Mutating a minibinder against a thioredoxin-like fold domain-containing protein

The target was a thioredoxin-like fold domain-containing protein from an unclassified Hyphomicrobium.

Target sequence: MALSIAPVRALVDLETSALPDSRLEVLVVEIDNCIYCGLFRRDVAPTYTTSPRAKSAPMRFVDINAPDVDRLALQAPIDTIPTVLVVENGREVGRIAGYVGPEIFFHSLSQILPDRGP

Starting binder: QSLAEMREIIEEYRERVDELEEMVERVGDPAEREEAETALKRLERDIRVAENMVDGDPELADQLAALRRLMRRVERSLRALRRMQ

Computed backbone of the complex, before any changes:
Amino acid sequence: MALSIAPVRALVDLETSALPDSRLEVLVVEIDNCIYCGLFRRDVAPTYTTSPRAKSAPMRFVDINAPDVDRLALQAPIDTIPTVLVVENGREVGRIAGYVGPEIFFHSLSQILPDRGP
Amino acid sequence: QSLAEMREIIEEYRERVDELEEMVERVGDPAEREEAETALKRLERDIRVAENMVDGDPELADQLAALRRLMRRVERSLRALRRMQ
């Protein structure tokens, strides 16, 4: 009797699961007027955001004094800008301090996240 | 402002933070103490980056605008913390 048209929303809700995995982020810590932070944004961000890795480890930019930074479990104090933090569930699992170019950045990132590519 | 003058100012910031750490421990109201402790953590991060810029960066000229912004933010934070007594 009943013709069932399941709403796409209900299927998407089931597919997205109630059990979240660990959450990785690539957090770029910066300050306004930092030339090397600007170069990082120009050289790295376009390539990273189109890479497969960006889906599982999204890149975000935060000021060094953002509330987000206050809550992180850091391995060492931040002493350089930019500093890229790889963060898993609020805990630093690696960092790349300073910026000297995209090739060195992506190589260094691959050492921290080796199974995700450039 | 010369590099030597900036170094002296940043050294003074460090000394004032060290003094403020002791004063913040004596703040009686728990909410004010937590706010002051947060402000000190942020101040410490700004000063640490500024120290690293002046002590070891041969390309400091490229970072002068960022350094000046850090120093202004430090001064504002120090002023705010002094008002909390």

All structures and binding effects here are model predictions, and experiments might show something different.

Mutant 1. R45E+D62S rendered the binder far less potent in predicted binding than the starting design, the first incumbent. On binder helix 2, R45 had formed a salt bridge with target D70, hydrogen-bonded to the backbone of target I64 and rested against target I64 and V69. On helix 3, D62 had hydrogen-bonded to target Y36. The mutant could not be placed reliably. Glutamate near target D70 would plausibly be repelled, though neither mutation was tested alone. Both were dropped.

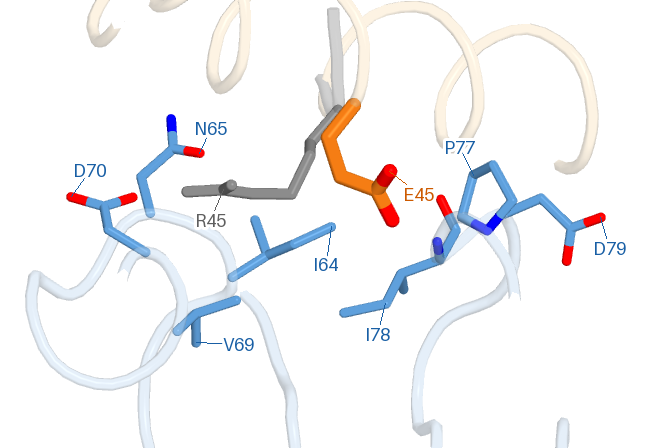
R45E overlaid on the earlier pose near target I64, V69 and D70, with the old side chain gray, the new one orange and target residues blue. Each close-up shows one of several predicted models, with close polar atoms joined by dashes; the discussion ignores those that don't recur across predictions.

Mutant 2. Engineered into the incumbent, A65G+M84L greatly tightened predicted binding. Both sites lay on binder helix 3. Position 65 only grazed target N33 as either alanine or glycine, and position 84 made no lasting contact before or after. Next to the glycine, however, binder A66 gained a backbone-to-backbone hydrogen bond with target N33. Removing a methyl group may have let the main chains approach, although a contribution from M84L could not be excluded. This mutant became the incumbent.

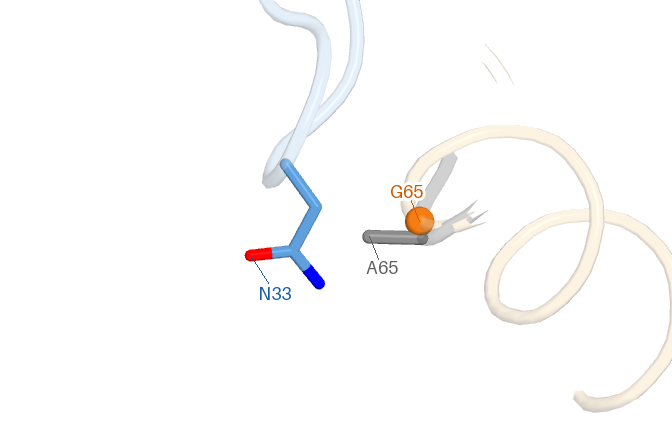
A65G beside target N33.

Mutant 3. Predicted affinity following R45W+G65R turned out far lower, and the incumbent stayed. No dependable model of the complex emerged, so the new contacts were unknown. Tryptophan could not have replaced the salt bridge from binder R45 to target D70, and arginine at binder position 65 may have crowded the approach to target N33.

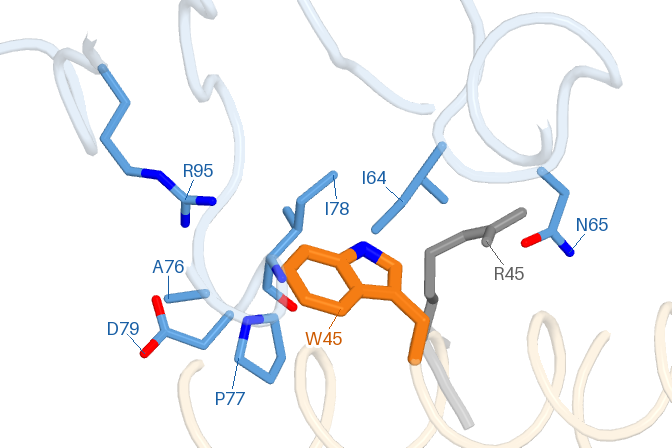
R45W overlaid on the earlier pose near target I64, P77, I78 and D79.

Mutant 4. M53W+R73Q against the incumbent gave the incumbent a large advantage in predicted binding. On binder helix 2, M53 had touched target I81, whereas tryptophan lay against target I31. On helix 3, glutamine gave up the salt bridge from R73 to target D63 and hardly reached target N65. Binder D62 also lost target Y36, and binder R42 lost its hydrogen bond to the target N65 backbone. New packing by binder R45 and V49 apparently did not make up for these losses.

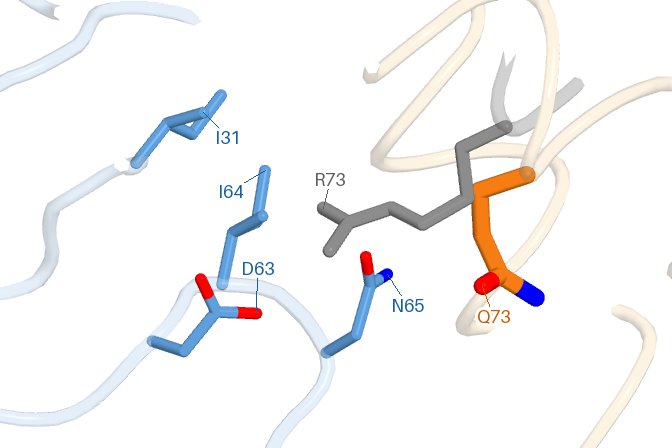
R73Q with target I31, D63, I64 and N65.

Mutant 5. G65Y+R73W made the binder far less potent at binding in the prediction. The tyrosine settled against target N33, and the tryptophan kept contact with target N65, but the salt bridge to target D63 disappeared. So did the hydrogen bonds from binder R42, N52 and D62 to target N65, T80 and Y36, respectively. As in the previous mutant, packing increased elsewhere while polar contacts were lost, which seemed a poor exchange.

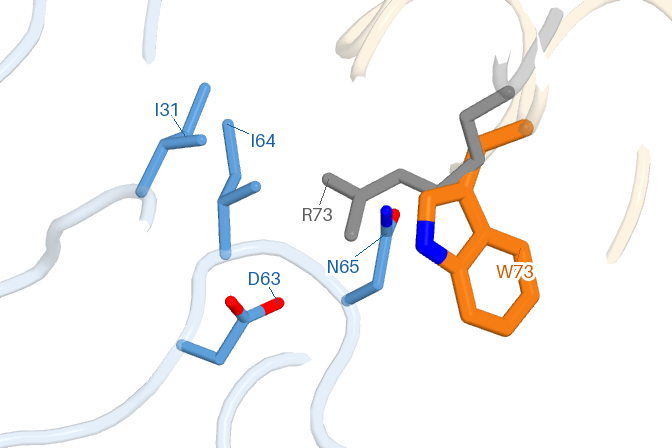
R73W with target I31, D63, I64 and N65.

Mutant 6. Introduced into the incumbent, R45L+N52Y greatly loosened predicted binding. On binder helix 2, N52 had hydrogen-bonded to target T80 and the backbone of target D79, a loop site that may be too snug for tyrosine. Leucine at binder position 45 offered a greasy surface but none of arginine's charge or side-chain hydrogen bonding. With no trustworthy pose for the mutant, these explanations remained inferences.

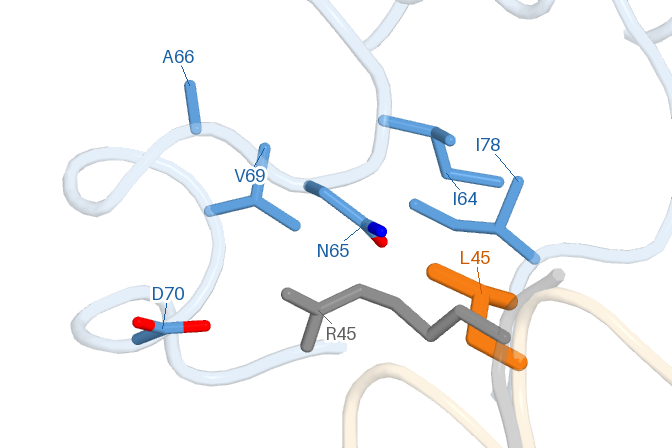
R45L overlaid on the earlier pose near target I64, V69 and D70.

Mutant 7. After D46V+A66R, computed affinity came out far lower. On binder helix 2, valine could not keep the hydrogen bond from D46 to target N65. Arginine at binder position 66 leaned on target N33, but lacked alanine's backbone hydrogen bond to it and its contact with target C34. Binder M53 and D62 also lost target I81 and Y36, respectively, despite added packing elsewhere on helix 2. The long arginine may have disturbed the seating of helix 3.

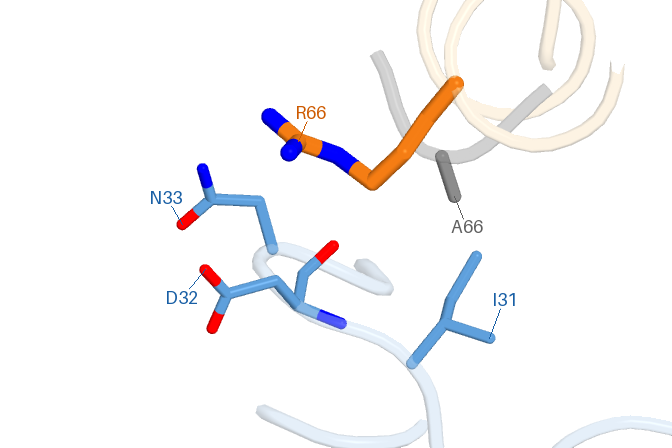
A66R near target I31, D32 and N33, with the old binder overlaid on the new pose.

Mutant 8. G65K+R69K versus the incumbent went heavily the incumbent's way in modelled binding. Lysine at position 69 of binder helix 3 kept the salt bridge to target D32. Binder K65 pressed against target N33, while the backbone hydrogen bond from binder A66 to that residue vanished, as did the contacts between binder D62 and target Y36. This fitted the idea that position 65 needed to stay small, without isolating it.

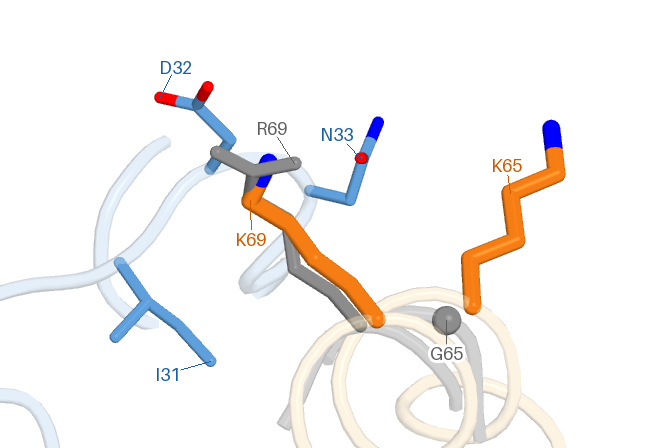
R69K and G65K with target I31, D32 and N33.

Mutant 9. R69S rendered the binder more potent in predicted binding. Arginine had lain against target I31 and D32 and formed a salt bridge with the latter. Serine instead hydrogen-bonded to target N33, and binder A66 gained contact with target I31. Since this was a single mutation, the gain belonged to it: a short polar side chain seemingly suited this target loop better than a long charged one. R69S joined A65G+M84L in the incumbent.

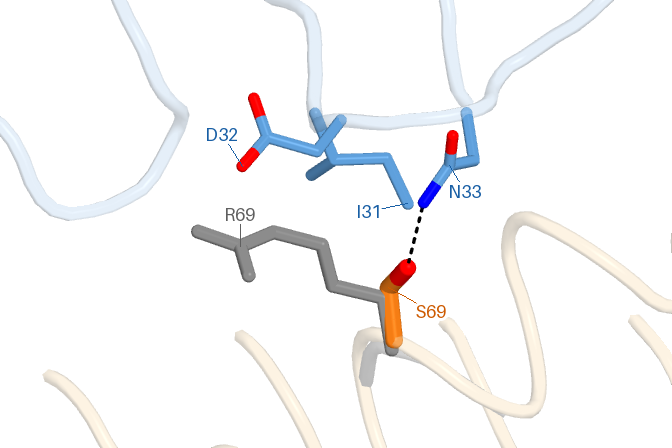
R69S with target I31, D32 and N33.

Mutant 10. Built into the incumbent, R42L+V49S sharply weakened predicted binding and left no reliable pose. Both sites were on binder helix 2. R42 had formed a salt bridge with target D70 and a hydrogen bond with the target N65 backbone, while V49 had nestled against target D79 and I81. The pair thus removed a polar anchor and a hydrophobic side chain together, and either could have mattered.

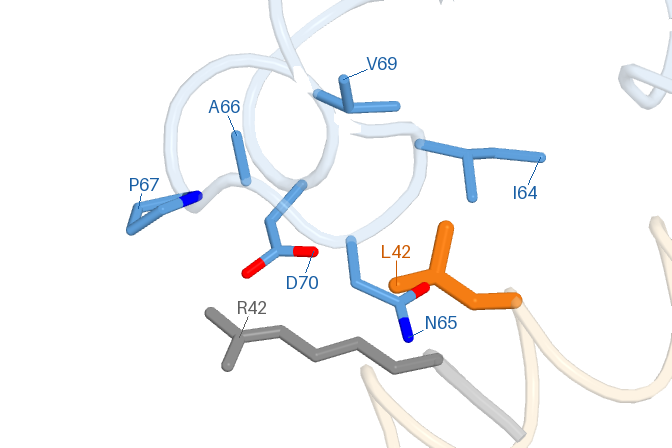
R42L overlaid on the earlier pose near target N65, P67 and D70.

Mutant 11. Predicted affinity following R42Q turned out lower. Glutamine retained both the packing against target N65 and the hydrogen bond to its backbone, but lost the salt bridge to target D70. That made this a fairly clean indication that the positive charge at binder position 42 contributed. The incumbent kept its arginine.

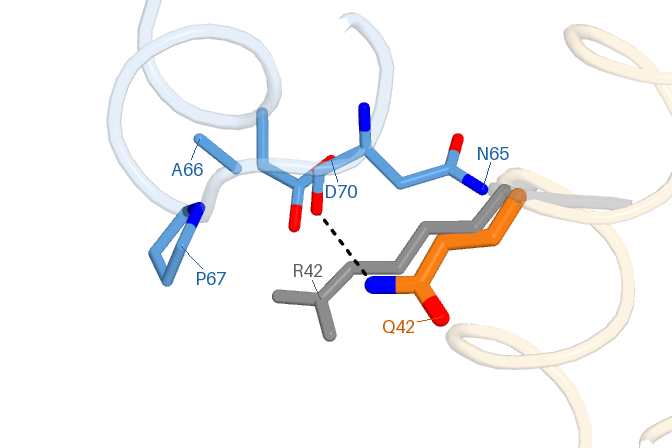
R42Q with target N65, A66, P67 and D70.

Mutant 12. V49I+S69R, compared with the incumbent, was at a large disadvantage in predicted binding. Isoleucine reached more of the target, touching I64, I78 and T80 as well as D79 and I81. The restored binder R69 traded serine's hydrogen bond to target N33 for the old salt bridge to target D32. Undoing R69S probably explained part of the loss, and the larger isoleucine may have crowded its site.

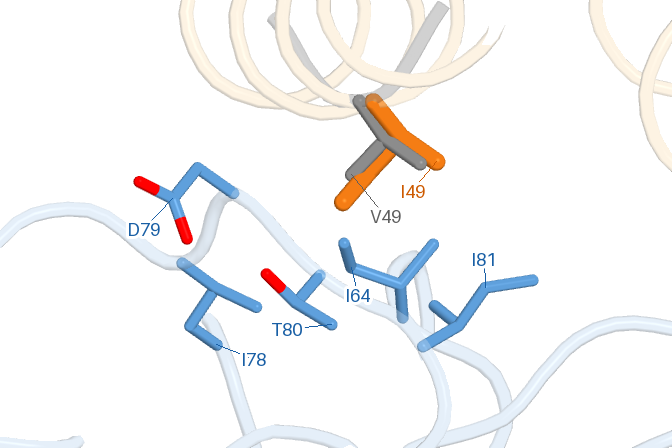
V49I with target I64, I78, D79, T80 and I81.

Mutant 13. E32L+D46S left the binder far less potent in modelled binding. On binder helix 2, position 32 had no persistent target contact in either form, and S46 still hydrogen-bonded to target N65. Farther away, binder D62 and Q63 lost their hold on target Y36, while binder Q1 gained a hydrogen bond to the target N33 backbone. Contacts at the mutated sites did not explain the drop.

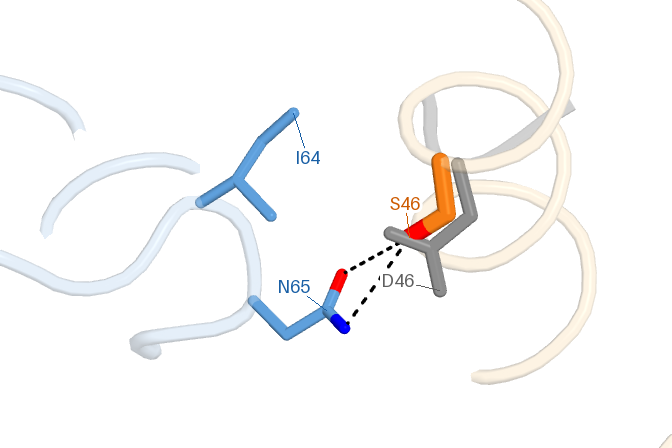
D46S with target I64 and N65.

Mutant 14. Engineered into the incumbent, D46N+D62V tightened predicted binding. Binder N46 preserved the hydrogen bond to target N65 while shedding a negative charge, which may have helped near the target's aspartates. Binder V62 gave up the hydrogen bond to target Y36 but packed against both I35 and Y36, a reasonable match for a small hydrophobic side chain. Binder K41 and R42 also gained packing on target D70, with K41 hydrogen-bonding to its backbone. The credit could not be divided, and both mutations entered the incumbent.

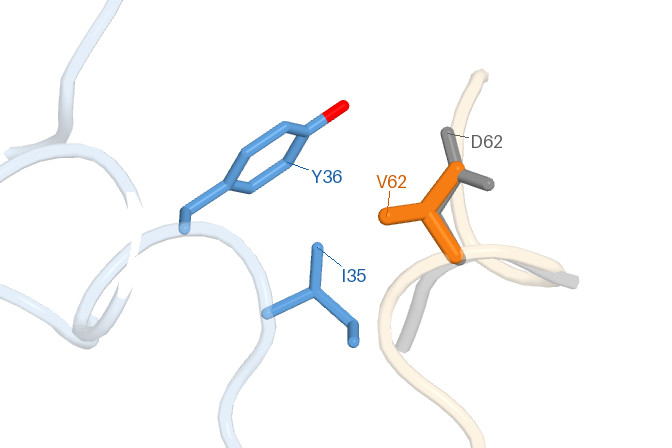
D62V with target I35 and Y36.

Mutant 15. Following E25D+A66E, expected affinity was far lower. Position 25, on binder helix 1, had no stable target contact before or after. Glutamate at binder position 66 lost alanine's backbone hydrogen bond to target N33 and its packing on target C34, and binder K41, V49 and E59 lost packing too. A66E was the likelier cause, since it put a larger, acidic side chain near the target loop carrying D32.

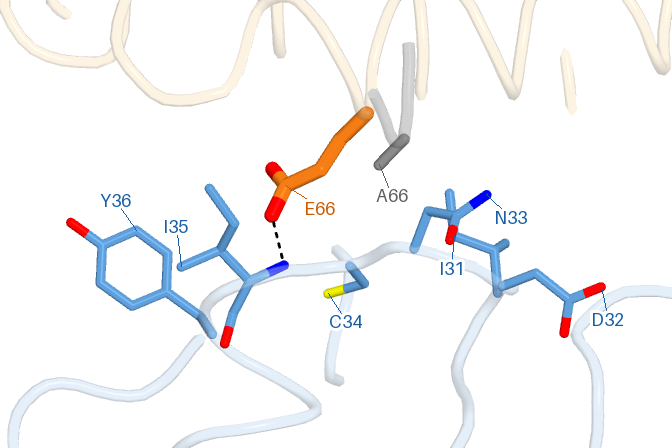
A66E with the target stretch from I31 to Y36.

Mutant 16. A31E+R76A against the incumbent was roughly a tie in predicted binding. Neither binder position, 31 on helix 2 or 76 on helix 3, engaged the target steadily before or after. Binder Q63 picked up a hydrogen bond to the target Y36 backbone without evident benefit, and the incumbent was retained.

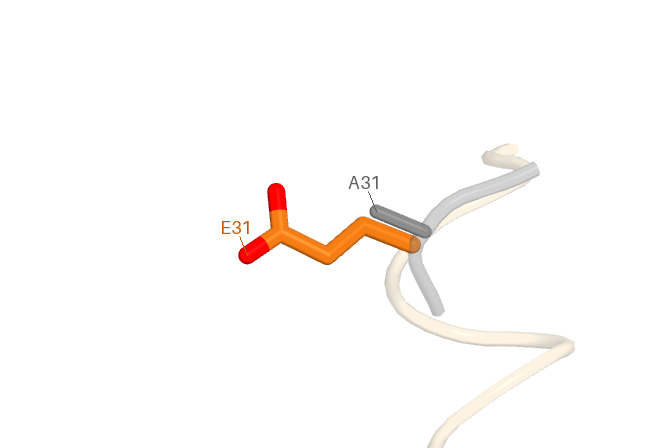
A31E, with no target residue close enough to show.

Mutant 17. A31E+E32L rendered the binder neither appreciably more nor less potent in predicted binding. These neighbors on binder helix 2 stayed out of the interface, and the hydrogen bond from binder Q63 to the target Y36 backbone appeared again. Neither mutation was carried forward.

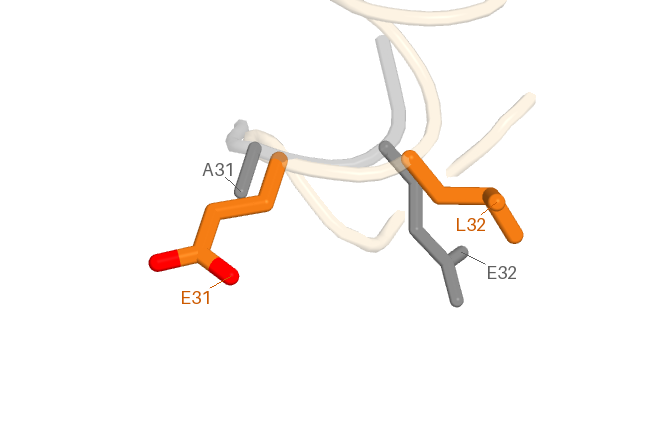
A31E and E32L, with no target residue close enough to show.

Mutant 18. Added to the incumbent, E32L+R76A greatly loosened predicted binding. Neither site held a lasting target contact, yet the binder shifted. Its K41, E59 and V62 lost packing on target D70, Y36 and I35, respectively, while its M53 met target I31. Each mutation had been tolerated alongside A31E, and the contacts did not reveal why this pairing moved the binder. Both were dropped.

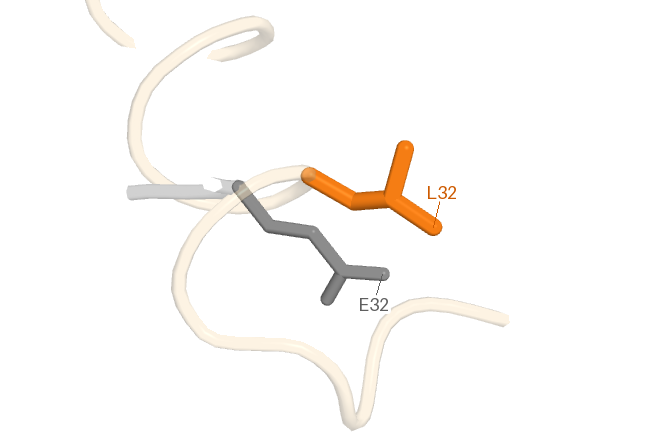
E32L, with no target residue close enough to show.

The best design was mutant 14, carrying D46N+D62V+A65G+R69S+M84L. It had a confidently modelled interface and was predicted to bind far better than the starting design.

Final binder: QSLAEMREIIEEYRERVDELEEMVERVGDPAEREEAETALKRLERNIRVAENMVDGDPELAVQLGALRSLMRRVERSLRALRRLQ

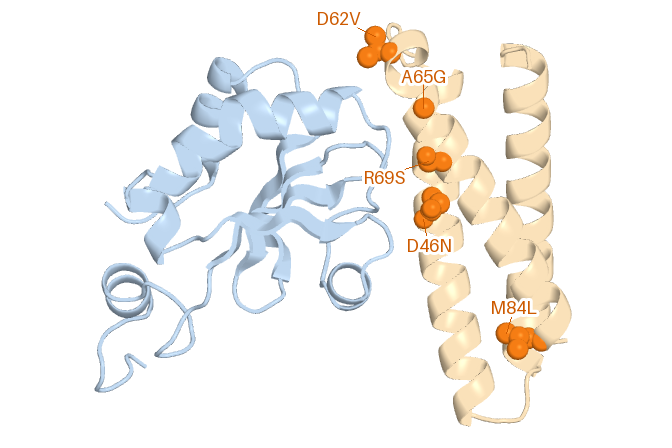
The whole final complex, with the target pale blue, the binder pale orange and side chains that differ from the start as orange spheres.

For this target, the predictions favor arginines at positions 42 and 45 of binder helix 2, where they pair with target D70 and hydrogen-bond to the target backbone at N65 and I64. Only R42 was tested alone. Along that helix, the favored design uses N46 to hydrogen-bond with target N65, a compact hydrophobic V49 against target I78 to I81, and N52 to hydrogen-bond with target D79 and T80.

On binder helix 3, the predictions favor small side chains facing the target loop from I31 to C34: glycine at 65, alanine at 66 and a hydrogen-bonding serine at 69. These are flanked by hydrophobic V62 against target I35 and Y36, L70 against target I31, and a positive R73 paired with target D32 and D63. The predictions argue against removing the charge at binder positions 42, 45 or 73, or placing long side chains at 65, 66 or 69, though most of that evidence came from paired mutations. They also argue against accepting extra packing at the expense of those polar anchors.